# Mutating a nanobody against AmpD

The surface this nanobody covers on 1,6-anhydro-N-acetylmuramyl-L-alanine amidase AmpD consists mostly of loops, with some helix, and mixes nonpolar and charged side chains. All structures and outcomes here are computed predictions, not assay measurements.

Target: MQFDPQSGWCQGVSHCPSPNFNARPEGTLVSLLVIHNISLPPGQFGTGKVQCFFQNRLDANEHPYFESIAAMTVSAHFLIERDGSVFQFVSCNERAWHAGVSLFDGRDNCNDFSIGIELEGTDDEPYSDAQYAALGELARQLLSAYPGITADRIRGHSDIAPGRKTDPGPAFDWPRFLASLDSPKESA

Starting nanobody: QLQLVESGGGLVQAGGSLRLSCTASGRYTEAGWFRQGPGKEREFVALIDTIFDITYYADSVKGRFTISRDNAKNTLYLQMNSLKSEDTAVYYCAAPNSLEPELGGTVYWGKGTRVTVSS

In silico complex, binder last:
Amino acid sequence: MQFDPQSGWCQGVSHCPSPNFNARPEGTLVSLLVIHNISLPPGQFGTGKVQCFFQNRLDANEHPYFESIAAMTVSAHFLIERDGSVFQFVSCNERAWHAGVSLFDGRDNCNDFSIGIELEGTDDEPYSDAQYAALGELARQLLSAYPGITADRIRGHSDIAPGRKTDPGPAFDWPRFLASLDSPKESA
Amino acid sequence: QLQLVESGGGLVQAGGSLRLSCTASGRYTEAGWFRQGPGKEREFVALIDTIFDITYYADSVKGRFTISRDNAKNTLYLQMNSLKSEDTAVYYCAAPNSLEPELGGTVYWGKGTRVTVSS
């Protein structure tokens, strides 16, 4: 994969454009990376339903959980499925609708200045090696393209919405992920 | 633009009770209360998810505060019981705008209402 900072789209991944975005406020620099999890139906993977959800085409009649959420207009910039497949829905230069009521570093409206990555998963099931590989590669390119995202500005949804959100949950290996960002291989 | 107007703040003795109100000009999928104490950063207090009717509370207020809403009045409430001096803060309500796509999940904040808990 190769990220293009001018378009805000990653090449070599699946593009699934979502209508659920708007412009970031004028003069806003991207300075936060937020890690989420999602599974639709809850606990089920590889269904294609997350893509449907972010594109406003989730069928309310297919599952009882979908009846509750199908009218929502939400998105993230990326989804990484269990097999490591990467999908992009929104240009990283645009504002995706992923954070909700949020606060970070004394600033509200974290959608304004953040990039959202959804990992297909749950709070309690280990994420796959393929997901960590894809996430690490994607995140390294995003940090290069958006230098305002420093190591201390990479957070879980639970960190910007404490008490309200739990994702990416205790199954997410933060030390493993963060170590993958620090190490261009400088030794053999 | 979603407008949020808080009311019900004031001076109250420790151990007392107070109810805050927040009237919204439009629909929202979640709404909640945050507070900022003197010299502190703004912190989460309570939130309600209107889709699933699930309530969430900060650990520091669990069992003492109750969030609720009245759909007919488009009003969010925070019932605060067993108040402590540590609860002294400006309380803000916050909500993303309604499900309207052109407003894009922007979170709007009220101007706040002051609560002072005297010992």
């Amino acid at each position: 994969m190769q990220f293009d900072p001018q378009s805000g789209w990653c090449q070599g991944v699946s593009h699934c454009p979502s209508p659920n975005f708007n412009a970031r406020p004028e003069g806003t620099l991207v300075s936060l990376l937020v890690i989420h999890n999602i599974s639709l139906p809850p606990g089920q993977f590889g269904t294609g339903k997350v893509q449907c959800f972010f594109q406003n085409r989730l069928d309310a009649n297919e599952h009882p959980y979908f009846e509750s959420i199908a009218a929502m207009t939400v998105s993230a910039h990326f989804l990484i499925e269990r097999d490591g497949s990467v999908f992009q829905f929104v240009s990283c230069n645009e504002r995706a609708w992923h954070a909700g009521v949020s606060l970070f570093d004394g600033r509200d409206n974290c959608n304004d200045f953040s990039i959202g990555i959804e990992l297909e998963g749950t709070d309690d099931e280990p994420y796959s090696d393929a997901q960590y590989a894809a996430l690490g590669e994607l995140a390294r390119q995003l940090l290069s393209a958006y230098p305002g995202i420093t190591a201390d500005r990479i957070r879980g949804h639970s960190d910007i919405a404490p008490g309200r959100k739990t994702d990416p949950g205790p199954a997410f290996d933060w030390p493993r992920f963060l170590a993958s960002l620090d190490s261009p291989k400088e030794s053999a | 633009q979603l407008q949020l107007v808080e009311s019900g703040g004031g001076l109250v003795q420790a151990g007392g009770s107070l109810r805050l109100s927040c009237t919204a000009s439009g629909r929202y999928t979640e709404a909640g209360w945050f507070r900022q104490g003197p010299g502190k950063e703004r912190e989460f207090v309570a939130l309600i998810d209107t889709i699933f009717d699930i309530t969430y509370y900060a650990d520091s207020v669990k069992g003492r505060f109750t969030i609720s809403r009245d759909n007919a009045k488009n009003t969010l409430y925070l019932q605060m019981n067993s108040l402590k001096s540590e609860d002294t803060a400006v309380y803000y309500c916050a909500a993303p705008n309604s499900l309207e796509p052109e407003l894009g999940g922007t979170v709007y904040w009220g101007k706040g209402t002051r609560v002072t808990v005297s010992s």

Numbering is sequential along each chain, not by an antibody scheme. Residues belong to the nanobody unless assigned to AmpD. Each step mutates the working design, the best so far, and only improvements carry forward.

## E30->R/P96->N

What is the expected binding outcome of E30->R/P96->N? Probably much weaker binding, with no reliable pose. E30 forms a salt bridge with AmpD's R164 and hydrogen-bonds to the backbone of its V101, against which P96 rests. Arginine would put like charges together, a plausible cause.

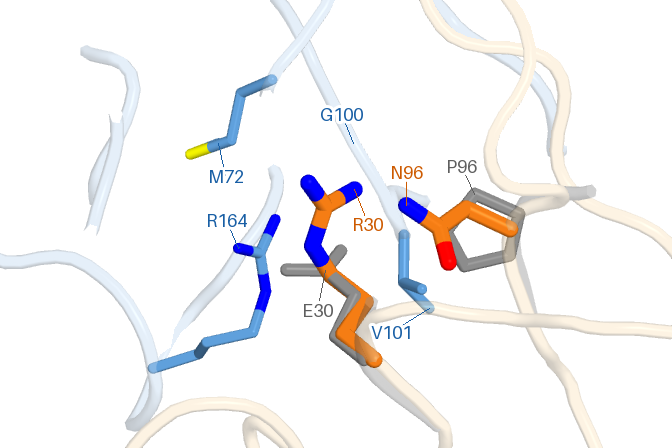
E30->R/P96->N overlaid on the earlier pose near AmpD's V101 and R164, with old side chains gray, new ones orange and target residues blue. These views use one predicted model apiece and draw its polar contacts as dashes; the text goes by what most predictions agree on, which may be fewer bonds.

## F52->L/Y56->E/P101->Q/G104->F

Which binds more strongly, F52->L/Y56->E/P101->Q/G104->F or the working design? The working design, by a wide predicted margin; the variant's placement is uncertain. It removes the rings lying against AmpD's helix (F52) and AmpD's G163 and R164 (Y56). Phenylalanine may also crowd the spot where G104's backbone hydrogen-bonds to AmpD's R95 and W97.

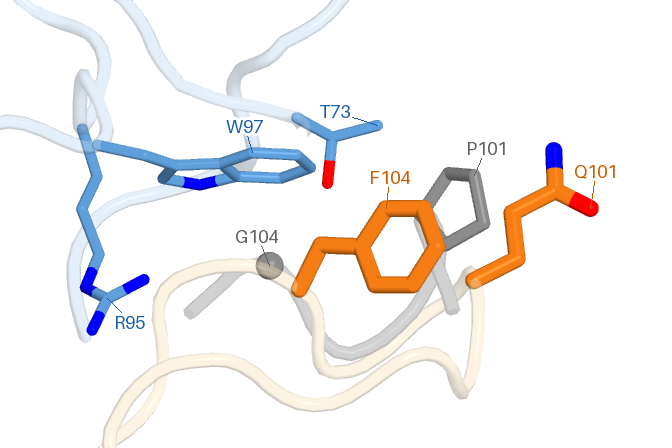
G104->F/P101->Q near AmpD's T73, R95 and W97.

## L47->E/L99->Y/G104->Q/V107->M

Should L47->E/L99->Y/G104->Q/V107->M bind worse than the working design? Yes, far worse in the prediction, which yields no dependable complex. L47 and V107 both touch AmpD's V101, while L99 meets its A71. Glutamate may suit that nonpolar valine poorly, and the other replacements all need more room.

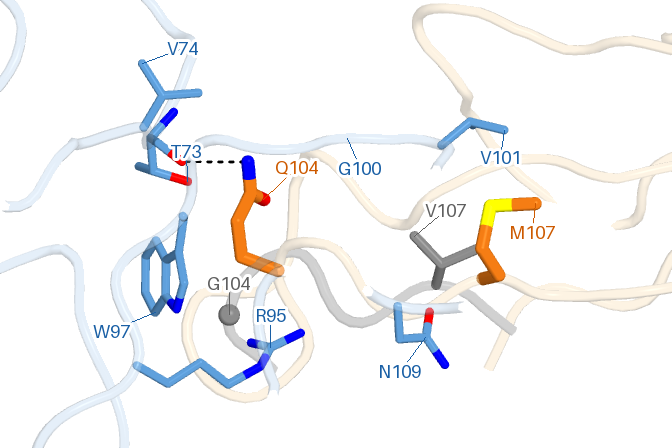
G104->Q/V107->M near AmpD's R95, W97, V101 and N109.

## I51->V/F52->L/P101->R/T106->Y

What is expected of I51->V/F52->L/P101->R/T106->Y? Probably greatly diminished binding, without a settled pose. Leucine replaces the ring resting on AmpD's Y65, S68 and I69, and tyrosine may be too long to preserve T106's hydrogen bond to AmpD's R95.

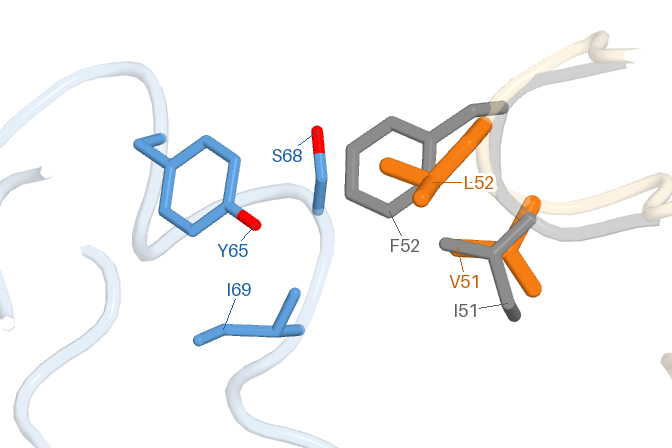
F52->L/I51->V overlaid on the earlier pose near AmpD's Y65, S68 and I69.

## I51->V/N97->S/V107->T

Rank I51->V/N97->S/V107->T against the working design: which binds more strongly? The variant is predicted to be far stronger and becomes the working design. V51 still touches AmpD's S68, and position 97 has no steady contact before or after. T107, shaped like valine, keeps the contact with AmpD's V101 and the backbone hydrogen bond to its N109, but stops packing against that asparagine. These contacts do not explain the gain.

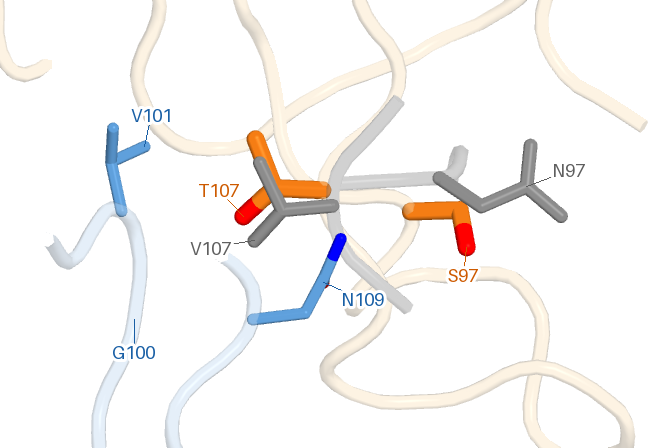
V107->T/N97->S with AmpD's G100, V101 and N109.

## F52->Y/Y56->Q/G104->V/T106->D

Should F52->Y/Y56->Q/G104->V/T106->D bind worse than the working design? Yes, modelled binding is much worse and the pose unresolved. Aspartate could in principle pair with AmpD's R95, T106's partner. However, branched valine may distort the backbone bonds at 104, and glutamine lacks Y56's flat packing face.

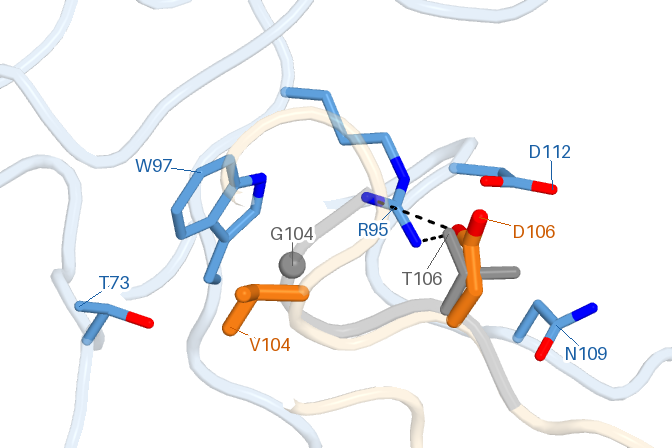
G104->V/T106->D near AmpD's R95, W97 and D112.

## E30->N/F52->V/T107->L

What binding outcome is predicted for E30->N/F52->V/T107->L? Probably a steep decline, with no trustworthy placement. Neutral asparagine cannot keep E30's salt bridge to AmpD's R164, and valine would cover less of the target's helix than F52 does.

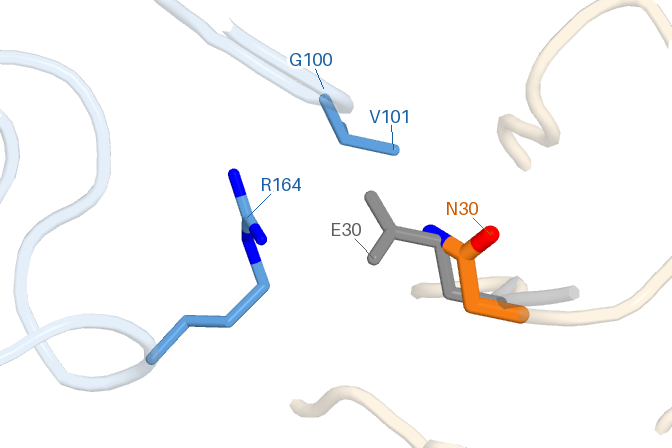
E30->N overlaid on the earlier pose near AmpD's G100, V101 and R164.

## T29->M/L47->Y/G105->Y/T107->L

Which binds more strongly, T29->M/L47->Y/G105->Y/T107->L or the working design? The working design is computed to be far stronger, and the variant has no clear pose. Every mutation adds bulk. That may crowd AmpD's V101, where L47 and T107 sit, or disturb G105's backbone hydrogen bond to AmpD's N111.

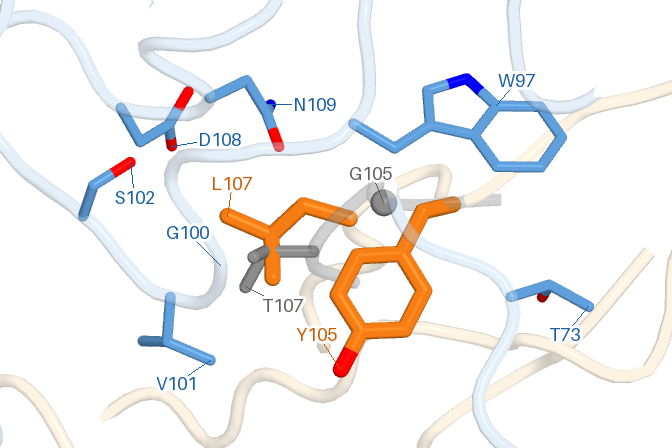
G105->Y/T107->L near AmpD's T73, W97, V101 and N109.

## F52->Y/P96->V/G104->L/G105->I

Is F52->Y/P96->V/G104->L/G105->I expected to bind worse than the working design? Yes, far worse, with no convincing fit. Both glycines hydrogen-bond to the target through their backbones, and large nonpolar replacements may prevent the loop shape this requires. Tyrosine also brings a polar hydroxyl to F52's helix contact.

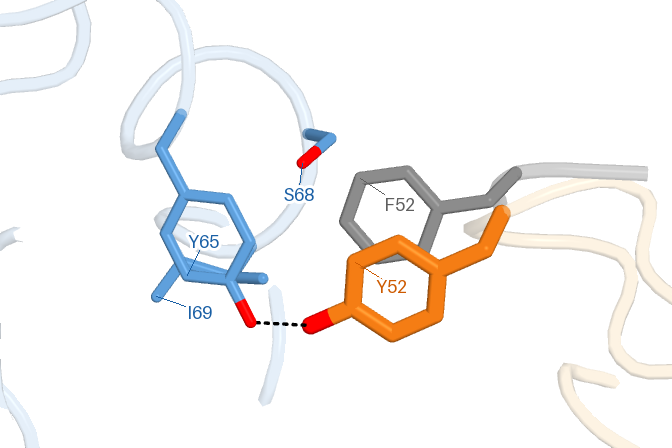
F52->Y near AmpD's Y65, S68 and I69.

## S98->V/G105->N

What is the expected outcome of S98->V/G105->N? Probably improved binding, so both mutations carry forward. V98 retains serine's backbone hydrogen bond to AmpD's T73 and adds a backbone-to-backbone bond there. N105 gives up glycine's bond to AmpD's N111, instead bonding to the target's T73 backbone and R95 and lying against its W97.

Elsewhere, V51 gains contact with AmpD's M72 and P101 with its W97, while T106 loses its hydrogen bond. Asparagine's compact amide plausibly suits the exposed target backbone, though neither mutation is tested alone.

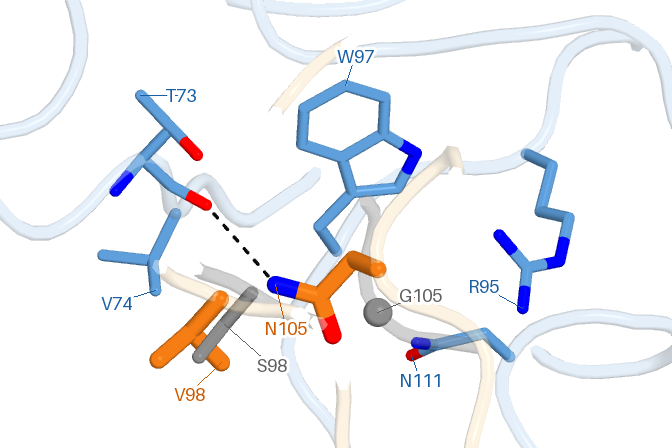
G105->N/S98->V near AmpD's T73, R95, W97 and N111.

## F52->L/N105->F/T106->Q

How does F52->L/N105->F/T106->Q rank against the working design? Far below it in predicted binding, with an uncertain pose. Phenylalanine cannot supply N105's side-chain hydrogen bond to AmpD's T73, and the ring at 52 is gone. T106 now only grazes the target, so its replacement may matter less.

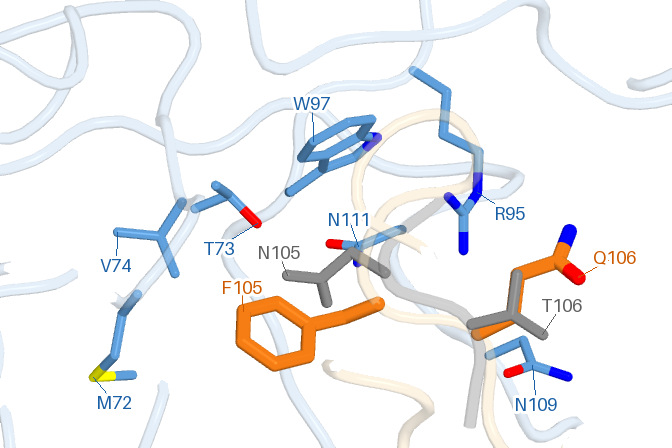
N105->F/T106->Q near AmpD's T73, R95, W97 and N109.

## E30->A/V98->Q/L99->M

Should E30->A/V98->Q/L99->M bind worse than the working design? Yes, it is modelled as much weaker and cannot be placed reliably. Alanine removes the carboxylate that engages AmpD's R164 and V101 backbone. The other mutations may unsettle the loop beside AmpD's A71 and T73.

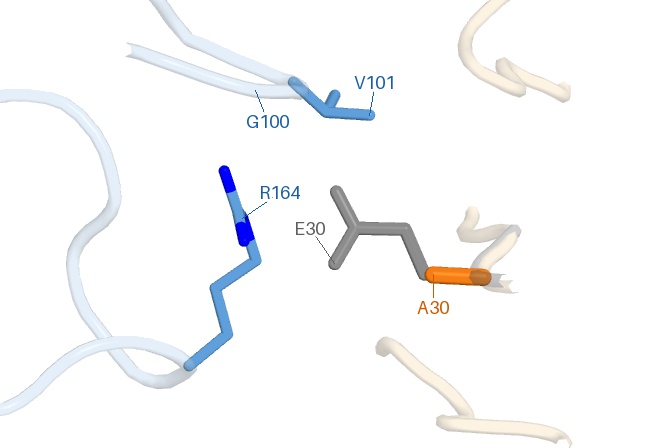
E30->A overlaid on the earlier pose near AmpD's G100, V101 and R164.

## V98->S/N105->G/T107->V

What is predicted for V98->S/N105->G/T107->V? Probably much diminished binding. S98 has no steady hold on AmpD's T73, and G105 loses asparagine's links to the target's T73, R95 and W97. Packing by T29, V51 and L99 around AmpD's A71 and M72 also disappears. V107 regains packing against AmpD's N109 and T106 its hydrogen bond, apparently too little to compensate.

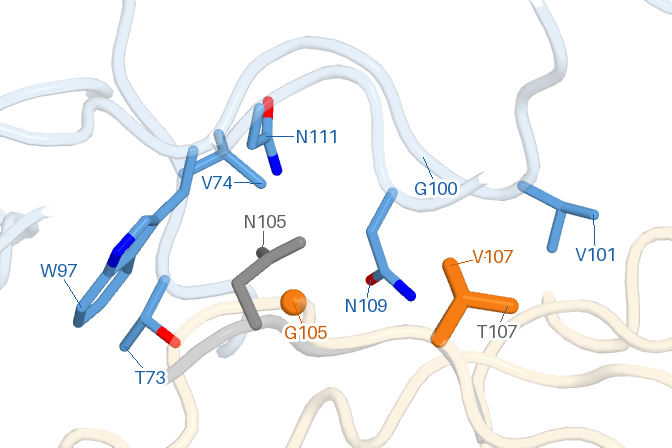
N105->G/T107->V near AmpD's T73, W97, V101 and N109.

## E30->W/P96->Q/V98->Q/T106->R

Which binds more strongly, E30->W/P96->Q/V98->Q/T106->R or the working design? Predictions heavily favor the working design and leave the variant's position in doubt. Tryptophan removes E30's salt bridge and, with Q96, may overcrowd AmpD's V101. R106 could also repel AmpD's R95.

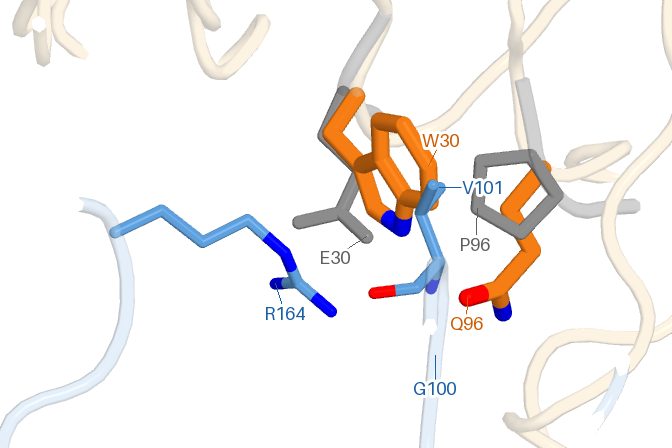
E30->W/P96->Q overlaid on the earlier pose near AmpD's G100, V101 and R164.

## V51->I/I54->K/P96->A/T107->V

Should V51->I/I54->K/P96->A/T107->V bind worse than the working design? No, it is predicted to bind far better and is kept. I51 touches AmpD's S68 and M72 as valine does, and position 54 still has no steady contact. A96 only brushes AmpD's V101, where proline packs, while V107 restores packing against AmpD's N109.

Elsewhere, F52 and V98 gain contact with AmpD's M72 as T29 loses it, and V98 also reaches AmpD's V74. Removing the rigid proline may let the loop settle differently, but no single mutation can be credited.

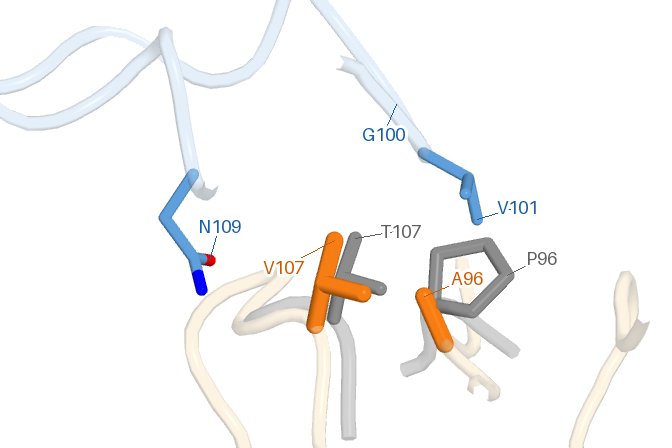
T107->V/P96->A near AmpD's G100, V101 and N109.

## What AmpD wants from a binder

The best design overall carries I54->K/P96->A/N97->S/S98->V/G105->N. Its interface is confidently modelled, and its predicted binding far exceeds the starting nanobody's.

Final nanobody: QLQLVESGGGLVQAGGSLRLSCTASGRYTEAGWFRQGPGKEREFVALIDTIFDKTYYADSVKGRFTISRDNAKNTLYLQMNSLKSEDTAVYYCAAASVLEPELGNTVYWGKGTRVTVSS

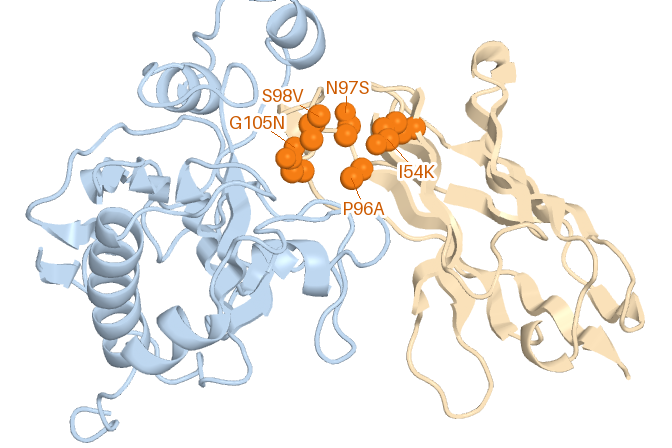
The final complex, with AmpD pale blue, the nanobody pale orange and side chains that differ from the start as orange spheres.

The predictions favor nonpolar side chains around AmpD's V101 (F34, L47 and V107, where threonine is also tolerated), bordered by complementary charges: E30 for AmpD's R164 and R42 for its D108. Aromatic Y56 and W109 lie against those same charged target residues. AmpD's stretch from Y65 to V74 takes phenylalanine at 52 and aliphatic residues at 51, 98 and 99. Beside AmpD's T73, R95 and W97, the favored pair is glycine at 104 and hydrogen-bonding asparagine at 105.

The predictions disfavor losing the acid at 30, replacing F52 or G104, and putting large hydrophobic or aromatic residues at 105. Because every step combines mutations, each of these preferences remains an inference.